# A nanobody against a VapC family toxin

The starting design is a nanobody that sits against a type II toxin-antitoxin system VapC family toxin from Pseudomonadota. All structures and binding outcomes here are computed predictions, with none measured experimentally.

Target: MERFVLDASVALSWLFRDEETPASMAIHAMTDDHRVVVPPHWFAEMANGIRQGERRERCAPGDAPAFLSLLGLLDYELSGLAPFDQFAVLLPLAREHDLTVYDAAYLHCAISQGLPLATFDQQLATAARACNVTIIGDSA

Starting binder: EVQLVESGGGLVQTGDSLRLSCAASGSTDDINNYAWFRQAPGKQRELVARVNQQGATKYADFAKVRFTISRDTAKQTVYLQMSSLRPEDTAVYYCAVSDWTGRYWGQGTQVTVSS

Folding the sequences together gives this model.
């Protein structure tokens, strides 16, 4: 079964019409028959992204329920670390590549499972390429 | 941790209907997706339909009109109602369920549609 690591920023691009691109839509189509691998904090990151979109009026009041229904159709696999491995594994990885710990969690998921990573974050994509992780959504 | 038992396959004629059933048992509390896949001879396995815990569905294009996925939450069972069957629907049909850690597959049930 095909799987890929899904960065929250890519999924949030499906809510915010001004972030829709051919790459964004292509990744959305991939979720029809791929499992999406996410770190456990992904859901909090998604909830925060939706809430920030509302506060900044980037989406209408009815858009969040429809988007949550869309997210419910995705086929998820969680890939996380034991609590103290967040410090022992993610913090050094984040330092090495000048990432947030949250972005390092995506990179770690991809490295540890040998999976491609879908992200629009340039810094995360650069780090992923340095680790021989295939990037989905890269225009280059 | 999850066991799946499929039933309802068989030999039918073009135009017939069939209902496939898949009963899940074991550690079913965390299942978040139920799906049917099919694999025709010499072809790759392909999605037919998915349904989540809230009842939202997704269908492959070939299935949108003729097939209906549904579930009985009390029985932990998912169904695939197939109508207007055609010879190209001949395949082994697999039930699949997903939780947070992986996907579990049934053994498959053969559907053969004669012309």
């Amino acid at each position: 079964m095909e799987r890929f690591v899904l960065d929250a920023s890519v999924a949030l691009s499906w809510l915010f019409r001004d972030e829709e691109t051919p790459a964004s839509m292509a990744i959305h189509a991939m979720t029809d028959d791929h499992r999406v691998v996410v770190p456990p904090h992904w859901f909090a990151e998604m909830a925060n992204g939706i809430r920030q979109g509302e506060r900044r009026e980037r989406c209408a009041p009815g858009d969040a329920p429809a988007f949550l229904s869309l997210l419910g159709l995705l086929d998820y696999e969680l890939s996380g670390l034991a609590p103290f491995d967040q410090f022992a594994v993610l913090l050094p990885l984040a330092r090495e590549h000048d990432l947030t710990v949250y972005d390092a969690a995506y990179l770690h998921c991809a490295i540890s499972q040998g999976l491609p990573l879908a992200t629009f974050d340039q810094q995360l994509a650069t780090a992923a390429r340095a680790c021989n992780v295939t990037i989905i959504g890269d225009s280059a | 941790e999850v066991q799946l038992v499929e039933s309802g396959g068989g030999l039918v004629q073009t135009g017939d209907s069939l209902r496939l059933s898949c009963a899940a048992s074991g550690s079913t509390d965390d299942i978040n997706n139920y799906a049917w896949f099919r694999q025709a001879p010499g072809k790759q396995r392909e999605l037919v339909a998915r349904v989540n815990q809230q009842g939202a569905t997704k269908y492959a294009d070939f299935a949108k009109v003729r097939f209906t996925i549904s579930r009985d939450t009390a029985k932990q069972t998912v169904y695939l109602q197939m109508s207007s069957l055609r010879p190209e629907d001949t395949a082994v049909y697999y039930c699949a369920v997903s939780d947070w850690t992986g996907r579990y597959w049934g053994q498959g049930t053969q559907v053969t549609v004669s012309s």

Numbering runs sequentially along each chain and follows no antibody scheme.

In CDR2, binder R50 and N52 hydrogen-bond to the backbone of target L73 and G72 respectively, A56 rests on L73, and K58 forms a salt bridge with D32. In CDR3, W100 lies against target F43, Y76 and L78, the backbones of D99 and G102 bond to R35, and R103 pairs with D75 close to the like charge of R35. Framework W105 covers target M1.

## 1. R50N+N52Y

The first round tests R50N+N52Y, and predicted binding worsens. Both CDR2 hydrogen bonds to the target backbone are at stake, and the variant finds no reliable placement. Asparagine may be too short to reach target L73, or tyrosine too bulky beside G72.

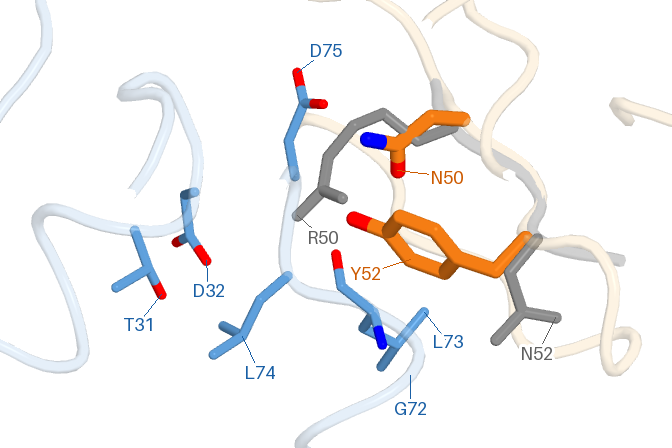
R50N+N52Y, overlaid on the earlier pose near target G72 and L73, with old side chains gray, new ones orange and target residues blue. These views use one predicted model apiece and draw its polar contacts as dashes; only those that persist from model to model count as bonds in the text.

## 2. N33I+N52H

The binder bearing N33I+N52H is predicted to engage the target less tightly than the running best does. Binder N33, in CDR1, only grazes target L74 and D75, while N52 bonds to G72. The variant's position is uncertain, and the loss of either amide could be responsible.

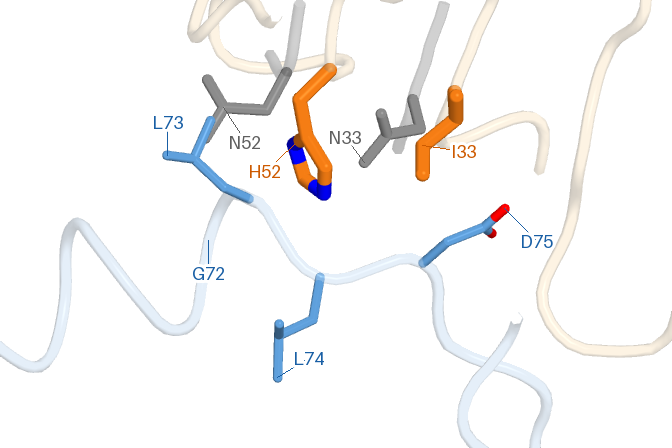
N33I+N52H beside target G72, L74 and D75.

## 3. S98R+W100M

The S98R+W100M variant reduces predicted binding. Arginine replaces a small serine that brushes target R35 and D75, and flexible methionine replaces the ring lying on F43, Y76 and L78. No convincing complex emerges; crowding and lost packing are both plausible causes.

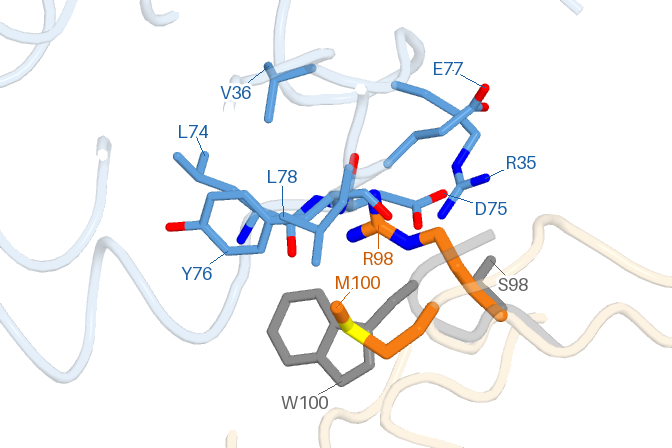
S98R+W100M, overlaid on the earlier pose near target R35, D75, Y76 and L78.

## 4. W100A

For the W100A variant, predicted binding strength shrinks, and the model cannot dock it confidently. Alanine could still make the backbone hydrogen bond to target L78, but cannot cover F43, Y76 and L78. This lone mutation suggests that the tryptophan's broad, nonpolar ring anchors the interface.

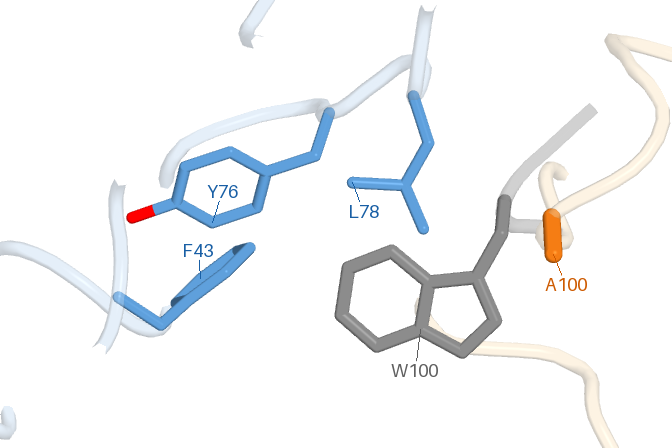
W100A, overlaid on the earlier pose against target F43, Y76 and L78.

## 5. N52H+T57G

With N52H+T57G, modelled binding worsens and no dependable arrangement appears. Histidine again replaces the amide bonded to target G72, while glycine, at a CDR2 position that only skims L73, may loosen the loop. The recurrence of N52H casts suspicion on it without isolating it.

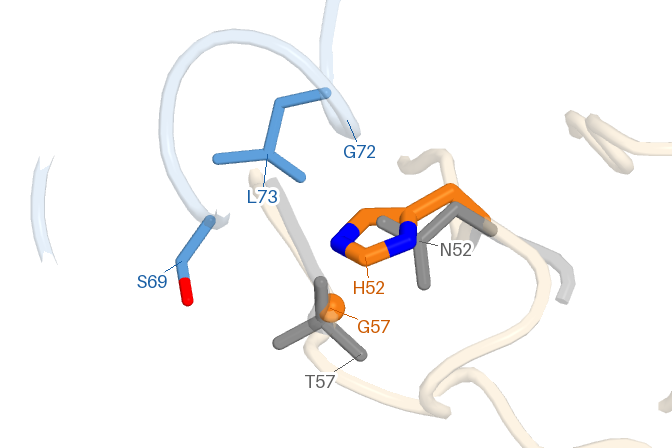
N52H+T57G, overlaid on the earlier pose near target S69, G72 and L73.

## 6. N32K+R50H

The binder bearing N32K+R50H is expected to hold the target less tightly than the running best does. Binder N32, in CDR1, has no lasting target contact, whereas R50 reaches the L73 backbone. Histidine may fall short of that reach, though the variant's geometry is unresolved.

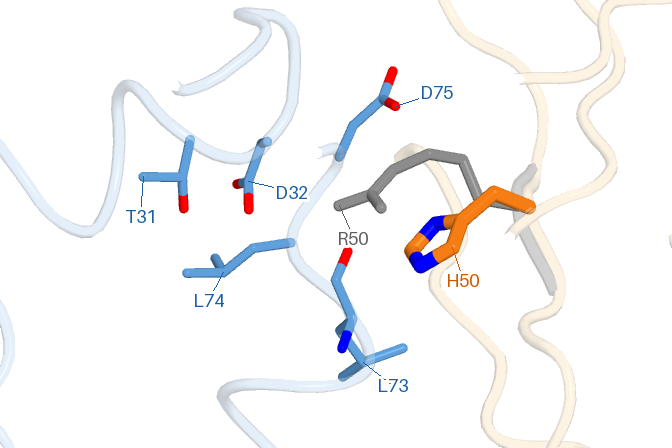
R50H, overlaid on the earlier pose near target D32 and L73.

## 7. R103K

The R103K variant improves predicted binding and becomes the running best. Lysine keeps the salt bridge to target D75 and packs against M1 and R35, without the close approach of like charges that arginine makes. Its smaller charged tip probably fits better beside R35. Elsewhere, binder K58 gains packing on target L73, while R50 loses its hydrogen bond there.

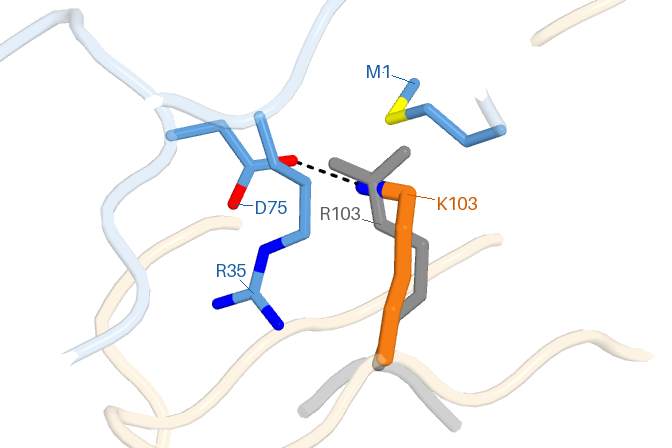
R103K among target M1, R35 and D75.

## 8. N52T+A56M

For the N52T+A56M variant, predicted binding strength shrinks sharply, leaving no trustworthy pose. Binder N52 both bonds to and rests on target G72, and A56 sits against L73. Threonine may miss the bond, or methionine may overfill the space at this helix end.

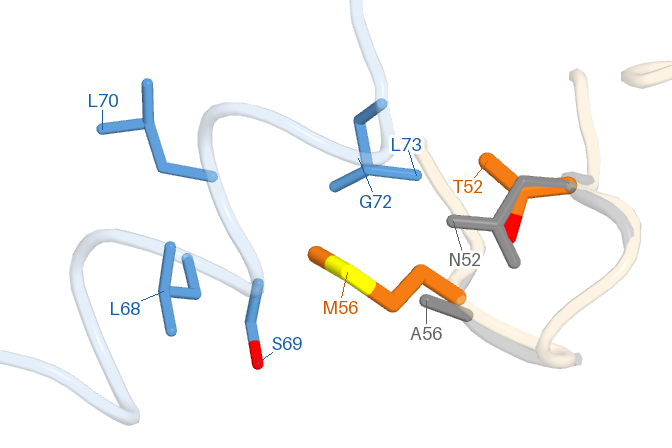
N52T+A56M, overlaid on the earlier pose near target S69, G72 and L73.

## 9. W100G+G102S

The next round tests W100G+G102S, and computed binding worsens greatly. Binder G102 now hardly meets target R35, while W100 still covers F43, Y76 and L78. The variant cannot be placed reliably, which fits the loss of the ring and says little about serine.

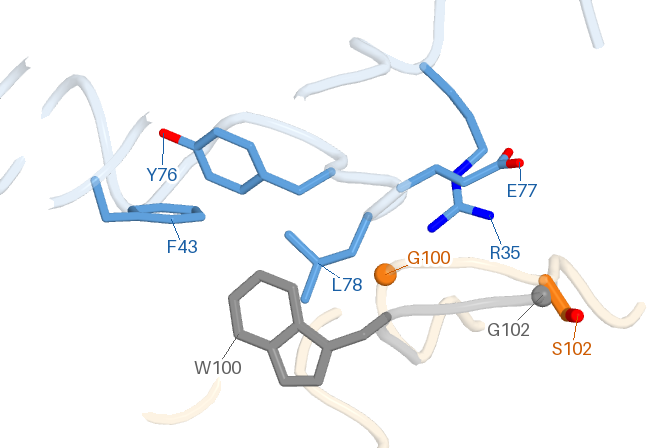
W100G+G102S, overlaid on the earlier pose near target R35, F43, Y76 and L78.

## 10. W100G+K103R

The binder bearing W100G+K103R is predicted to engage the target far less tightly than the running best does. It gives up the tryptophan and restores the less favored arginine beside target R35. The starting design docks with that arginine, so the missing ring more likely explains why this variant does not settle.

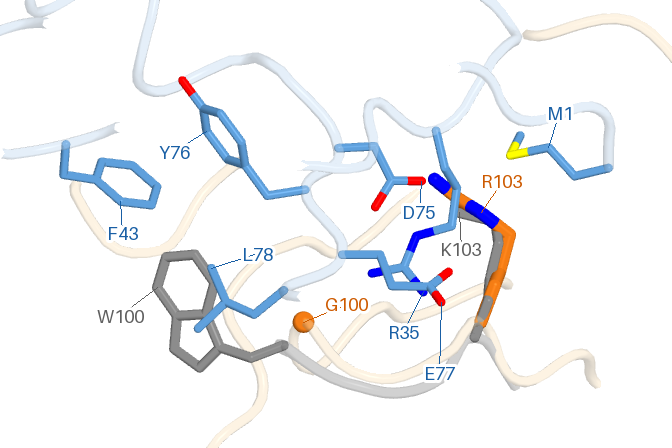
W100G+K103R, overlaid on the earlier pose near target R35, F43, D75 and L78.

## 11. R50K+G102R

The R50K+G102R variant improves predicted binding and becomes the running best. Binder R50 has by now shifted its hydrogen bond to the target D32 backbone; lysine bonds to the L73 backbone instead and keeps the packing on L73. R102 restores a bond to target R35 through its own backbone, although K103 stops packing there. Either mutation may supply the gain.

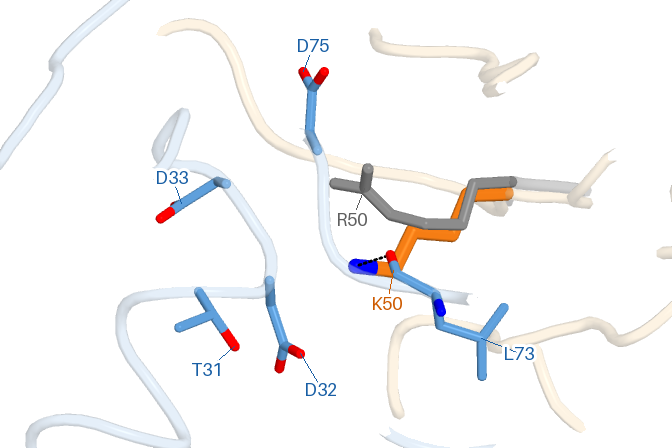
R50K near target D32, L73 and D75.

## 12. Q53N+D99N

For the Q53N+D99N variant, predicted binding strength grows, and both mutations are carried forward. Binder position 53, in CDR2, has no persistent target contact before or after. N99 drops a negative charge but keeps the backbone bond to target R35, and K103 regains its packing there. These contacts do little to explain the improvement.

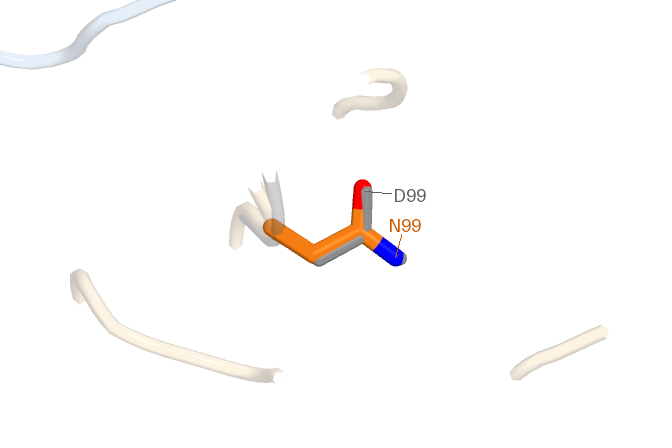
D99N, with no target residue close enough to be drawn.

## 13. K50R+S98Y

With K50R+S98Y, modelled binding worsens steeply and no credible complex forms. Binder K50 bonds to the target L73 backbone, and S98 now hydrogen-bonds to D75. Earlier designs accommodate R50, so a tyrosine too large for the serine's place is the likelier cause.

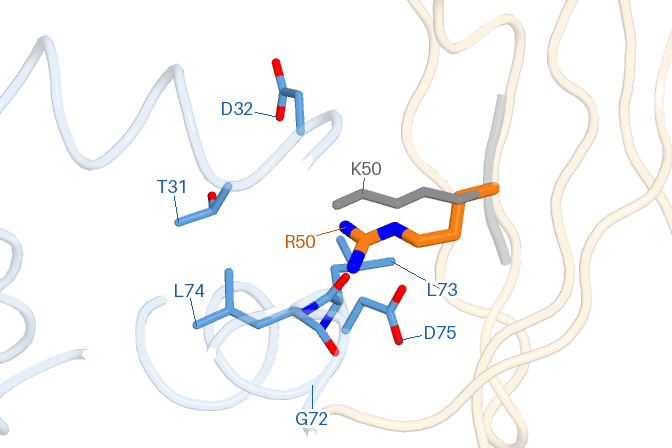
K50R, overlaid on the earlier pose near target D32 and L73.

## 14. T57K+K103W

The binder bearing T57K+K103W is expected to engage the target much less tightly than the running best does, and its placement is doubtful. Binder T57 is marginal to target L73, but K103 pairs with D75 and lies against M1 and R35. Tryptophan cannot form that salt bridge, which may account for the decline.

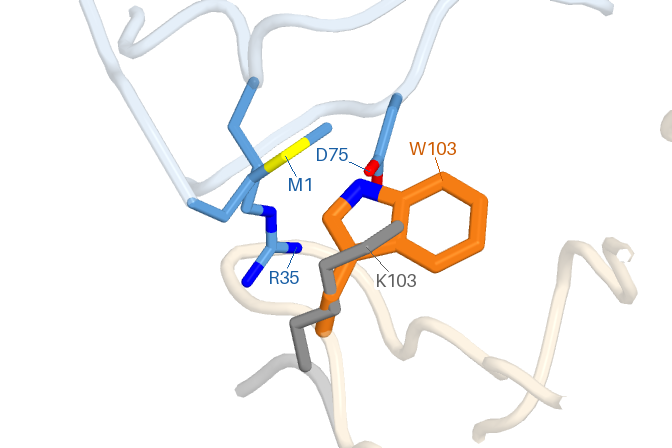
K103W, overlaid on the earlier pose among target M1, R35 and D75.

## 15. N33K+W100V

The N33K+W100V variant greatly reduces predicted binding and yields no well-defined complex. Binder N33 now rests on target D75, whose charge might suit lysine. Any such benefit is hidden, probably because valine, though nonpolar, is too small to span F43, Y76 and L78.

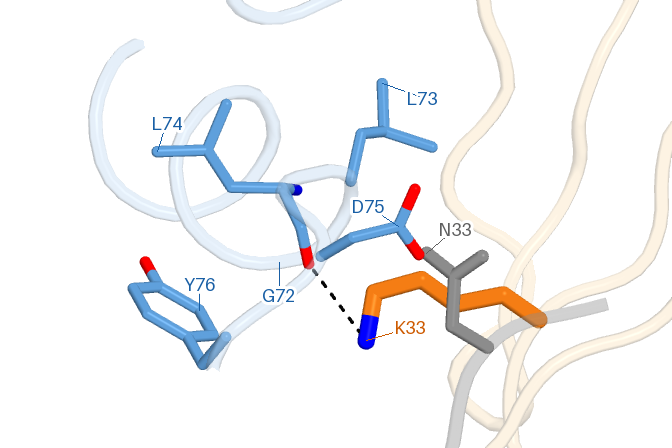
N33K near target L74 and D75.

## What the target wants from a binder

The best design carries R50K+Q53N+D99N+G102R+R103K. Its predicted binding is far better than the start's, and its interface is modelled with moderate confidence.

Final binder: EVQLVESGGGLVQTGDSLRLSCAASGSTDDINNYAWFRQAPGKQRELVAKVNNQGATKYADFAKVRFTISRDTAKQTVYLQMSSLRPEDTAVYYCAVSNWTRKYWGQGTQVTVSS

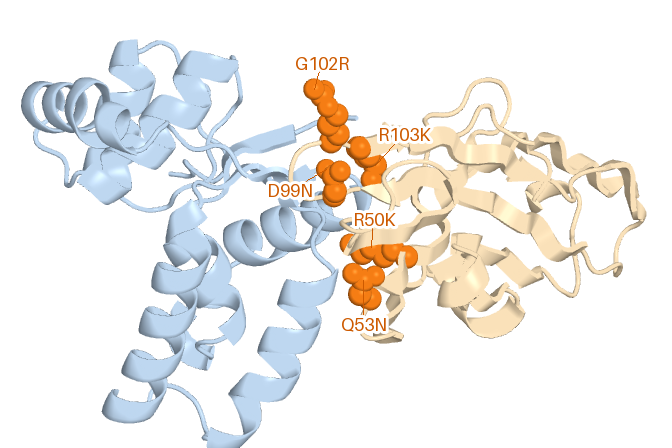
The final complex, with the target pale blue, the binder pale orange and side chains that differ from the start as orange spheres.

The predictions favor tryptophan at binder position 100, covering target F43, Y76 and L78, and lysine at 103, pairing with D75 beside R35. Single mutations support both preferences.

With less direct evidence, they favor a long, basic residue at binder position 50 and asparagine at 52 to bond to the target backbone at L73 and G72, along with small residues at 56 and 98. Binder N99 and R102 hold target R35 through their backbones, so their side-chain needs remain unclear. The K58 salt bridge to target D32 and framework packing by F37, L47 and W105 on target D33, D32 and M1 complete the interface, untested by mutation.

The changes to avoid, on these predictions, are shrinking W100, removing the charge at 103, replacing N52, putting a short side chain at 50 and adding bulk at 56 or 98. Only the first is tested in isolation.